# Nanobody variants against a DUF6894 family protein

Target, a DUF6894 family protein from the Sinorhizobium/Ensifer group: MRRYLFNIYAAGVVSRDEVGRKYPSDGPAVAYGQRIVDELTKDDDYRDAVIDVITASGRLVARLISSEAPLVYHVGQPTRQVSLH

Starting nanobody (VHH): EVQLVESGGGLVQPGGSLRLSCAASGFTPGLFTMGWFRQAPGQEREFVAAINWSFGDTDYSDSAEGRFTISRDNAKNTVYLQMNSLKPEDTGVYFCARYDLLQEGSENYVWGQGTQVTVSS

Predicted complex (target, then binder):
């Protein structure tokens, strides 16, 4: 079991996780972070939410955005983009 | 405003069980975690257990894992801590807390007043 931190960046605010959550590996931690960001982005005010999944030692495991963000062709590669209102 | 009231504390012998309750009034929807912290005299408040309200995902401190179970009743806006196999080192004031995931800093916690748990012969 390793403790992961979930820092949230949304609507110009940074919410730093000071407690974290225990997972056996990176995969389950990323899966939890993905559920959080997907729930946050259902609220129009937080459609641009990003979550950093970080180990307690400071290693960035993943940077997550909504799994339902539309692809953006303007950058030459498919990327996800938060829809604006 | 959300207010939290703990109950269920008491005196119990080692190896015994207690069930703590935390009732929320003024409950507001949102993306938040509810949980339990404890504090022994002269020590800092320490994490015990948490549950993500939306998803039901739980987390435990190393000292609580395997002995304590956090759960919730959405209809009653209540979180529970079932404490089994209690030890003298579990003695302390147990605080319920709500942590909203989108607020900055330590100001994103709402705390109850606490309930005393004493594990002694």
């Amino acid at each position: 079991m390793r403790r992961y931190l979930f820092n949230i960046y949304a609507a110009g605010v940074v919410s730093r996780d000071e407690v974290g959550r225990k997972y056996p590996s990176d995969g389950p931690a990323v899966a939890y972070g993905q559920r959080i960001v997907d729930e946050l982005t259902k609220d129009d005010d937080y459609r641009d939410a990003v979550i950093d999944v970080i180990t307690a030692s400071g290693r960035l495991v993943a940077r997550l955005i909504s799994s339902e963000a539309p692809l953006v062709y303007h950058v030459g590669q498919p990327t996800r983009q938060v829809s604006l209102h | 405003e959300v207010q939290l009231v703990e109950s269920g504390g008491g005196l119990v012998q080692p190896g015994g069980s207690l069930r703590l309750s935390c009732a929320a009034s003024g409950f507001t929807p949102g993306l938040f975690t509810m949980g339990w912290f404890r504090q022994a005299p002269g020590q800092e408040r320490e994490f015990v257990a948490a549950i993500n309200w939306s998803f039901g995902d739980t987390d435990y401190s190393d000292s609580a894992e395997g002995r304590f179970t956090i759960s919730r009743d959405n209809a009653k806006n209540t979180v529970y801590l079932q404490m089994n196999s209690l030890k003298p080192e579990d003695t302390g004031v147990y605080f319920c807390a709500r942590y909203d995931l989108l607020q900055e800093g330590s100001e994103n916690y709402v705390w109850g007043q606490g309930t005393q748990v004493t594990v002694s012969s």

The site spanned a helical face of the target (Y32, R35, I36, E39, L40) and strand and loop residues including R3, V13 through Y23, D43 and Y46. Numbering is sequential along each chain and follows no antibody scheme.

All structures and outcomes here were computed, and none was measured. Each mutant was built from and compared with the baseline, the best nanobody up to that point.

## 1. N52->L + D57->F

The CDR2 mutant N52->L + D57->F was predicted to bind worse than the starting design. Binder N52 had hydrogen-bonded to target Y32, and D57 had formed a salt bridge with target R35. Neither hydrophobic replacement could supply those polar interactions, a plausible cost, although the mutant could not be placed reliably on the target.

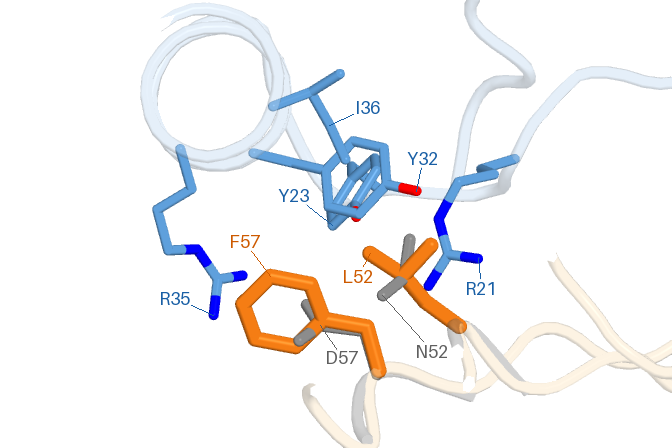
D57->F and N52->L overlaid on the baseline pose, with old side chains gray, new ones orange, and target residues, including Y32 and R35, blue. These views use one predicted model apiece and draw its polar contacts as dashes; a bond that most other predictions lack is treated as absent in the text.

## 2. D57->Q + T58->V

The calculation disfavored D57->Q + T58->V. Glutamine was polar but lacked the charge that had paired with target R35. Binder T58 had bonded to target R21 through its backbone, which valine could in principle also do. The lost charge was therefore the likelier cause, but the pose was too uncertain to check.

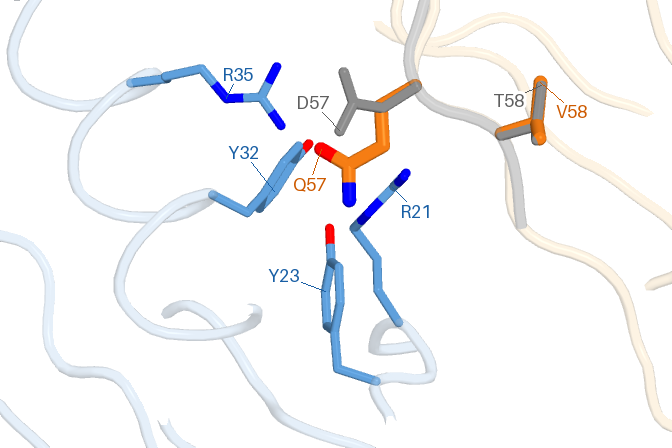
D57->Q and T58->V overlaid on the baseline pose, near target R21 and R35.

## 3. L31->V + D57->L

L31->V + D57->L was inferior by the score and gave no dependable pose. Binder L31, in CDR1, had rested against target I36 and L40. The shorter valine may have reached them less well, while leucine at 57 removed the acid facing target R35.

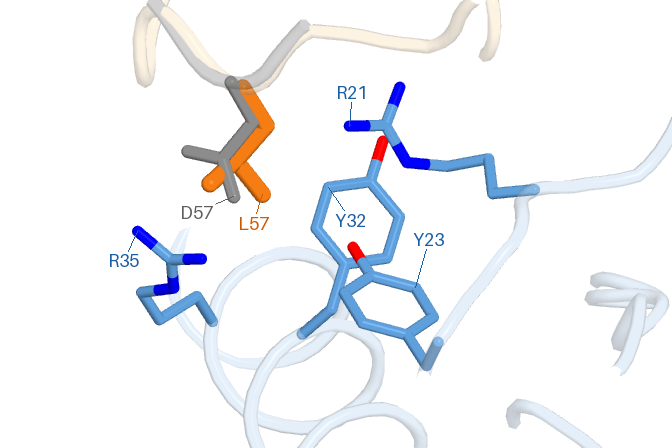
D57->L overlaid on the baseline pose, beside target Y32 and R35.

## 4. D57->Y + D59->Y + Y99->N

Worse binding was predicted for D57->Y + D59->Y + Y99->N. Binder D59 had paired with target R3, lain against R21 and hydrogen-bonded to the K22 backbone, whereas binder Y99 had only grazed target S15, R16 and D17. The new contacts were unresolved, but removing both acids from an arginine-rich surface was probably costly.

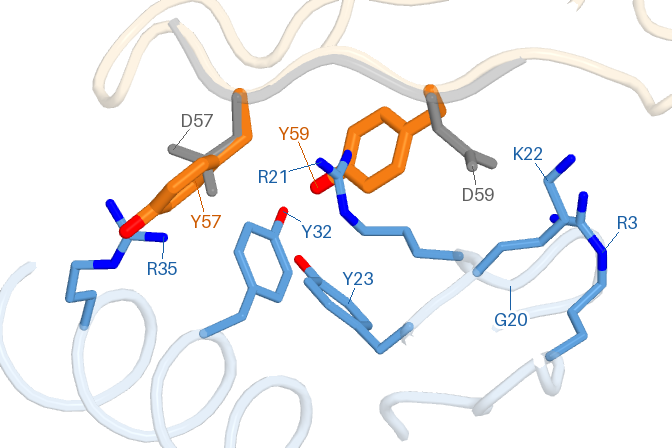
D57->Y and D59->Y overlaid on the baseline pose, among target R3, R21, K22 and R35.

## 5. F55->R + D59->E + L102->T

The mutant F55->R + D59->E + L102->T was disfavored by the calculation, and its placement was uncertain. Binder F55 had covered target R35, I36 and E39, and L102 had met target L40 and Y46. Both replacements made these packing positions more polar, while glutamate at 59 kept the charge but lengthened its reach. Their effects could not be separated.

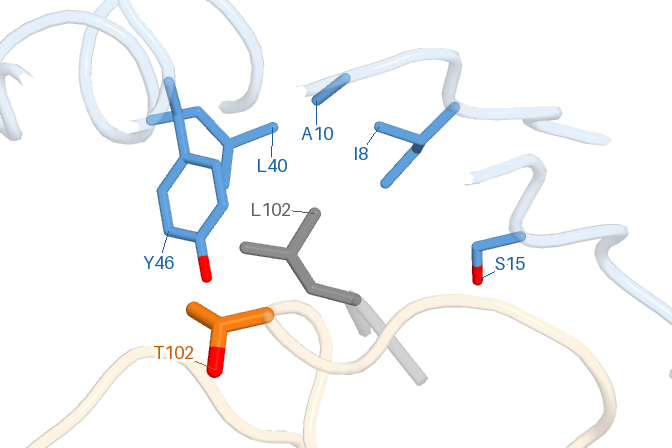
L102->T overlaid on the baseline pose, near target L40 and Y46.

## 6. D57->P + E104->G

By the score, D57->P + E104->G was inferior, leaving the starting design as the baseline. Proline removed the charged partner of target R35 and restricted the backbone, and glycine deleted a side chain that had leaned on target V13. Without a trustworthy pose, either remained a possible cause.

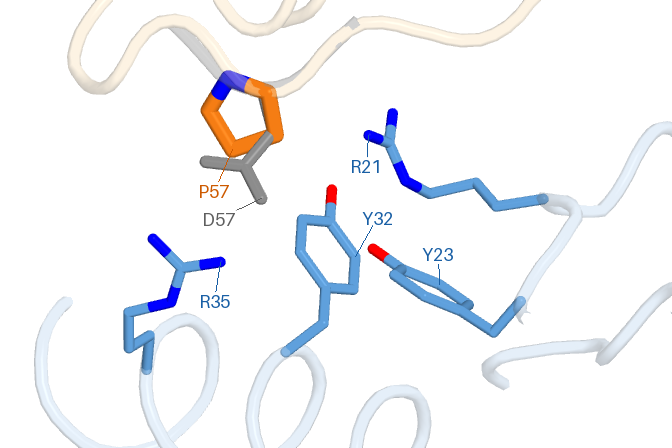
D57->P overlaid on the baseline pose, next to target Y32 and R35.

## 7. L102->V + S106->R

The CDR3 mutant L102->V + S106->R was predicted to bind far better and became the baseline. V102 kept leucine's contacts with target L40 and Y46, and position 106 had no lasting contact before or after. Binder Q103 settled against target S15, while L101 lost its backbone hydrogen bond to that serine. The compact valine may have fitted the hydrophobic patch better, but the contacts did not explain so large a gain, and neither mutation was tested alone.

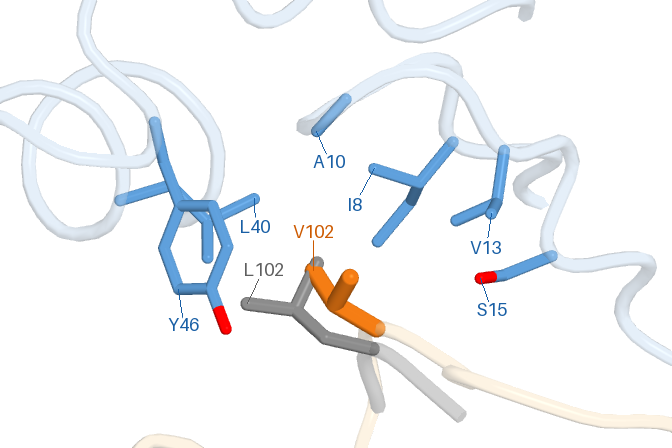
L102->V with target A10, S15, L40 and Y46.

## 8. Y99->R

The calculation favored Y99->R, which was carried forward. In the baseline, this CDR3 tyrosine had hydrogen-bonded to the backbone of target R16. Arginine kept that bond and added one to target S15, plausibly helped by its length and multiple donor groups. Binder L101 also regained its backbone bond to S15, as binder Q103 stopped resting there.

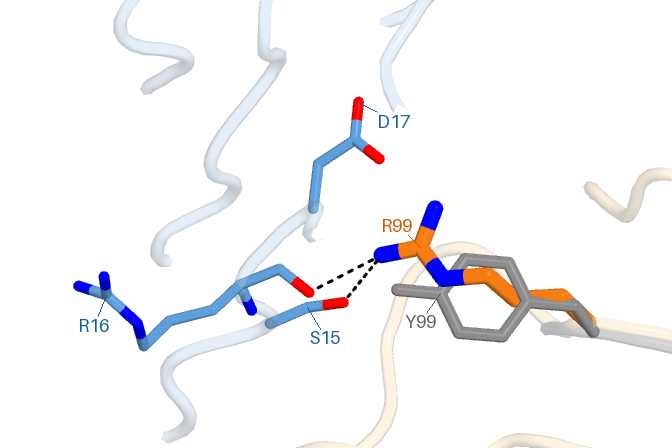
Y99->R beside target S15, R16 and D17.

## 9. L101->N + V102->I + Q103->N

Far worse binding was predicted for L101->N + V102->I + Q103->N. N101 kept the backbone bond to target S15 but traded contact with target I36 for I8. I102 reached target I8 as well as L40 and Y46, and position 103 lost its faint touch on target V13. Replacing leucine with a polar amide among hydrophobic residues was a plausible cause, though not an isolated one.

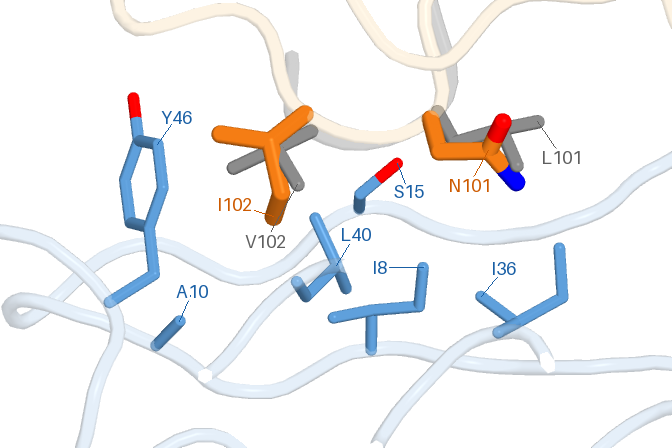
V102->I and L101->N among target I8, I36, L40 and Y46.

## 10. E104->A

E104->A was about level with the baseline by the score and was not adopted. Glutamate and alanine both merely brushed target V13, suggesting that the acid contributed little at this CDR3 position.

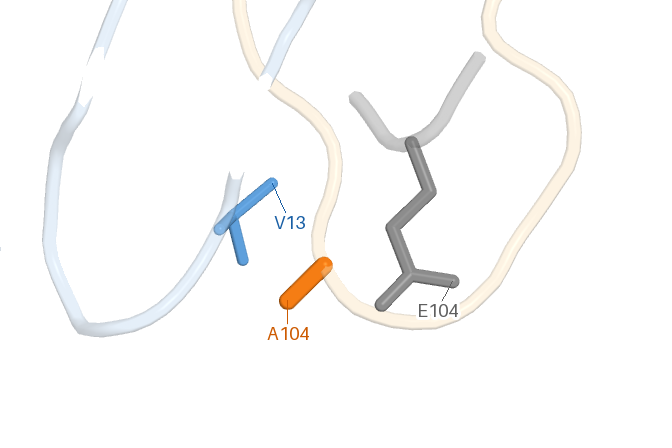
E104->A near target V13, with the old binder overlaid on the new pose.

## 11. D57->F

Alone, D57->F was strongly disfavored by the calculation. Aspartate had lain against target Y32 and formed the salt bridge with R35, while phenylalanine only pressed against target R35 and I36. The pose shifted: binder L31 left target E39 and L40 for Y46, and framework F47 lost target V19. Hydrophobic bulk apparently could not replace the charge pair, consistent with every earlier mutant lacking D57.

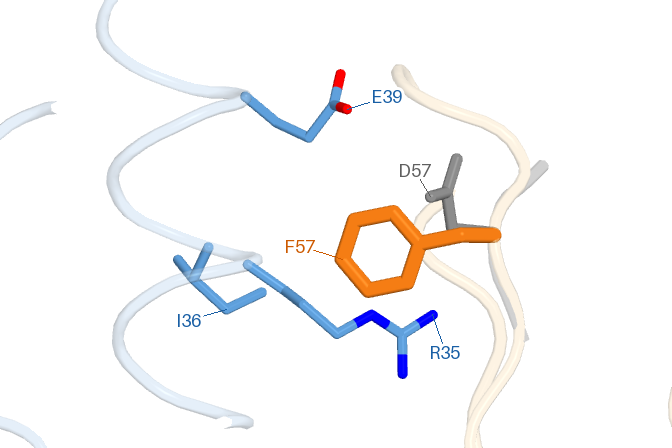
D57->F with target R35, I36 and E39, the old binder overlaid on the new pose.

## 12. Q103->R

Q103->R was predicted to bind about as well as the baseline, which kept glutamine. Both residues only skimmed target V13, and the added charge found no evident partner.

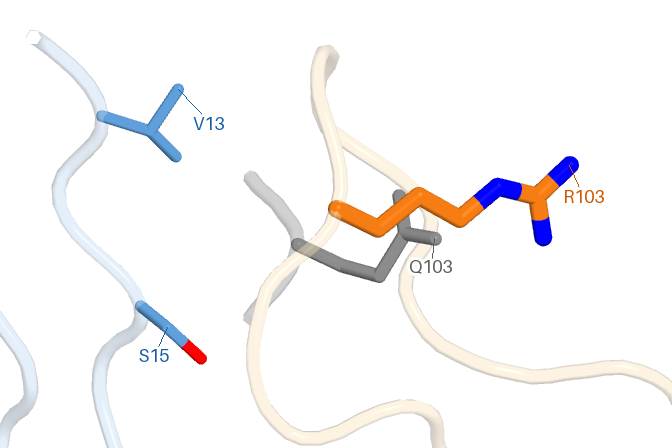
Q103->R near target V13 and S15.

## 13. L31->Y + T33->D + E104->A

The mutant L31->Y + T33->D + E104->A was superior by the score and became the baseline. Y31 retained contact with target E39 and L40, extended to D43 and Y46, and hydrogen-bonded to D43. Binder D33 lightly touched target Y32, and A104 rested on target V13.

Elsewhere, binder S54 gained a hydrogen bond to target E39, while the bonds from R99 to target S15 and R16, and from L101 to S15, disappeared. Tyrosine's ring and hydroxyl offered the most visible explanation, since E104->A alone had been neutral, but T33->D may also have contributed.

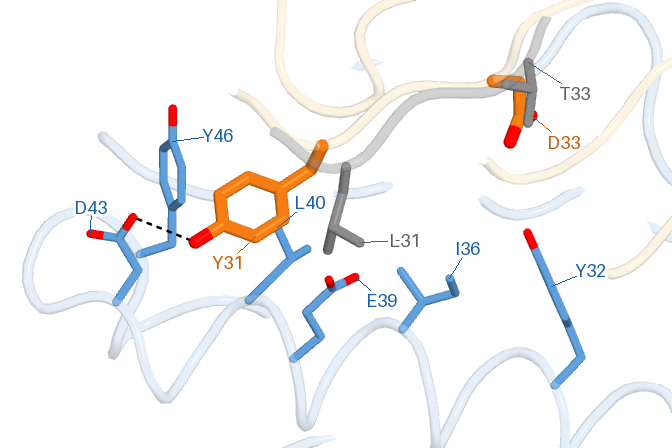
L31->Y and T33->D with target Y32, E39, L40, D43 and Y46.

## 14. F55->E

F55->E was predicted to bind far worse. The CDR2 phenylalanine had spanned target R35, I36 and E39, whereas glutamate engaged only R35, through packing and a salt bridge. Binder Y31 gained target I36 but lost L40 and D43. Even new salt bridges from binder D33 and D57 to target R21 did not compensate, suggesting that covering the helix mattered more than extra charge pairs.

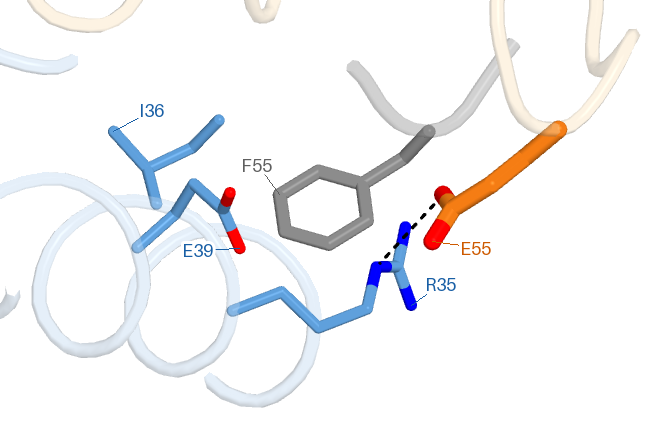
F55->E against target R35, I36 and E39.

## 15. D59->W + R99->N

By the score, D59->W + R99->N was far inferior. Tryptophan stayed against target R21 and bonded to the G20 backbone, but gave up the R3 salt bridge and the K22 backbone bond. Position 99 lost its light contact with target R16 and D17.

Binder L101 recovered its bond to target S15, but S54, D57 and T58 lost contacts with target E39, Y32 and R21, respectively. This loosening of CDR2 pointed toward the bulky, uncharged tryptophan without excluding R99->N.

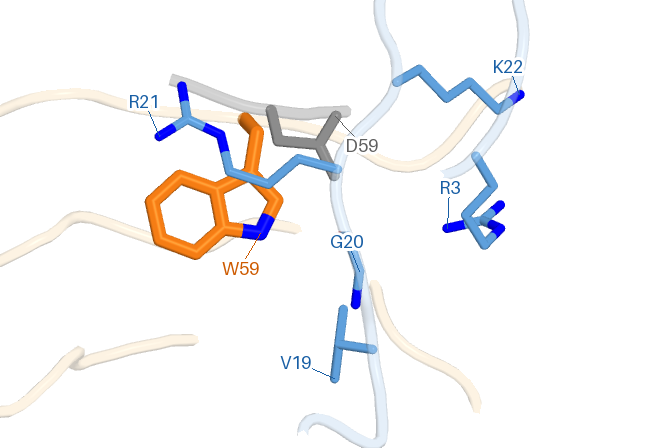
D59->W among target R3, G20, R21 and K22.

## 16. S54->N + T58->D + R99->Y

The calculation disfavored S54->N + T58->D + R99->Y. N54 lost the hydrogen bond to target E39, D58 preserved the backbone bond to target R21, and Y99 lay against target V19. Binder D33 gained a salt bridge with target R21, while V102 lost target A10. The missing E39 bond and the reversal of the favored Y99->R were both plausible costs.

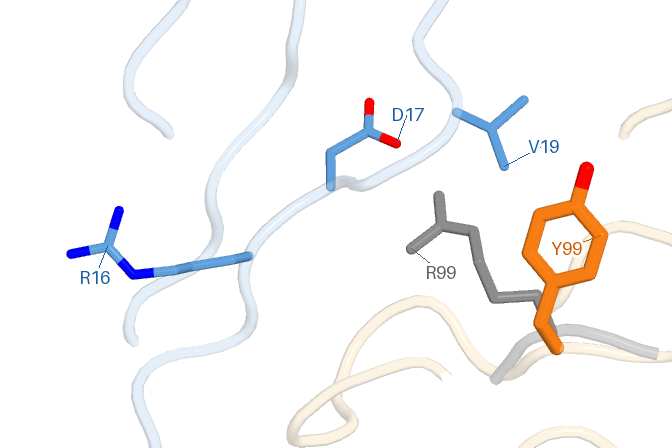
R99->Y near target R16, D17 and V19.

## Final design

Mutant 13 was the best overall and was predicted to bind far better than the start, with a confidently modelled interface. It carried L31->Y + T33->D + Y99->R + L102->V + E104->A + S106->R.

Final sequence: EVQLVESGGGLVQPGGSLRLSCAASGFTPGYFDMGWFRQAPGQEREFVAAINWSFGDTDYSDSAEGRFTISRDNAKNTVYLQMNSLKPEDTGVYFCARRDLVQAGRENYVWGQGTQVTVSS

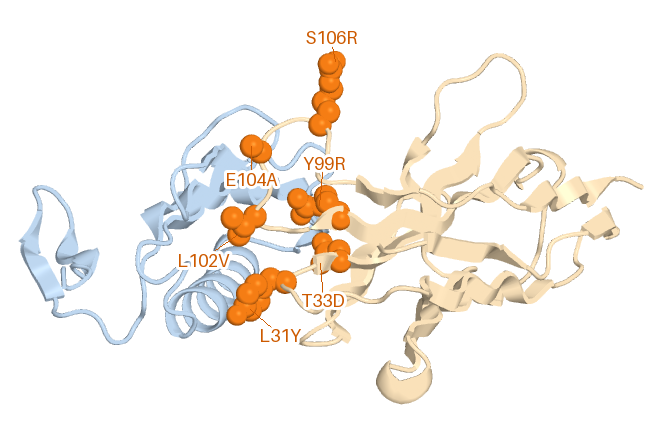
The whole final complex, with the target pale blue, the binder pale orange, and side chains differing from the start as orange spheres.

## What the target wants from a binder

The predictions favored acids facing the target's basic residues: binder D57 at R35, D59 at R3, and the unvaried framework D62 and E65 at K22. Backbone bonds from binder T58 and Y60 accompanied these pairs.

Over the target helix and its neighbors, they favored aromatic and aliphatic coverage from binder F55, Y31, L101 and V102, with a small hydrogen-bonding serine at 54. Arginine was preferred to tyrosine at 99, although its hydrogen bonds did not persist. Y31 and V102 arrived with D33 and R106, respectively, so their credit was shared. Positions 103 and 104 tolerated the single substitutions tried.

The clearest changes to avoid were replacing the acid at 57 with a hydrophobic ring and replacing the ring at 55 with an acid. Combined mutants also argued against bulky aromatics at 59 and a polar residue at 101.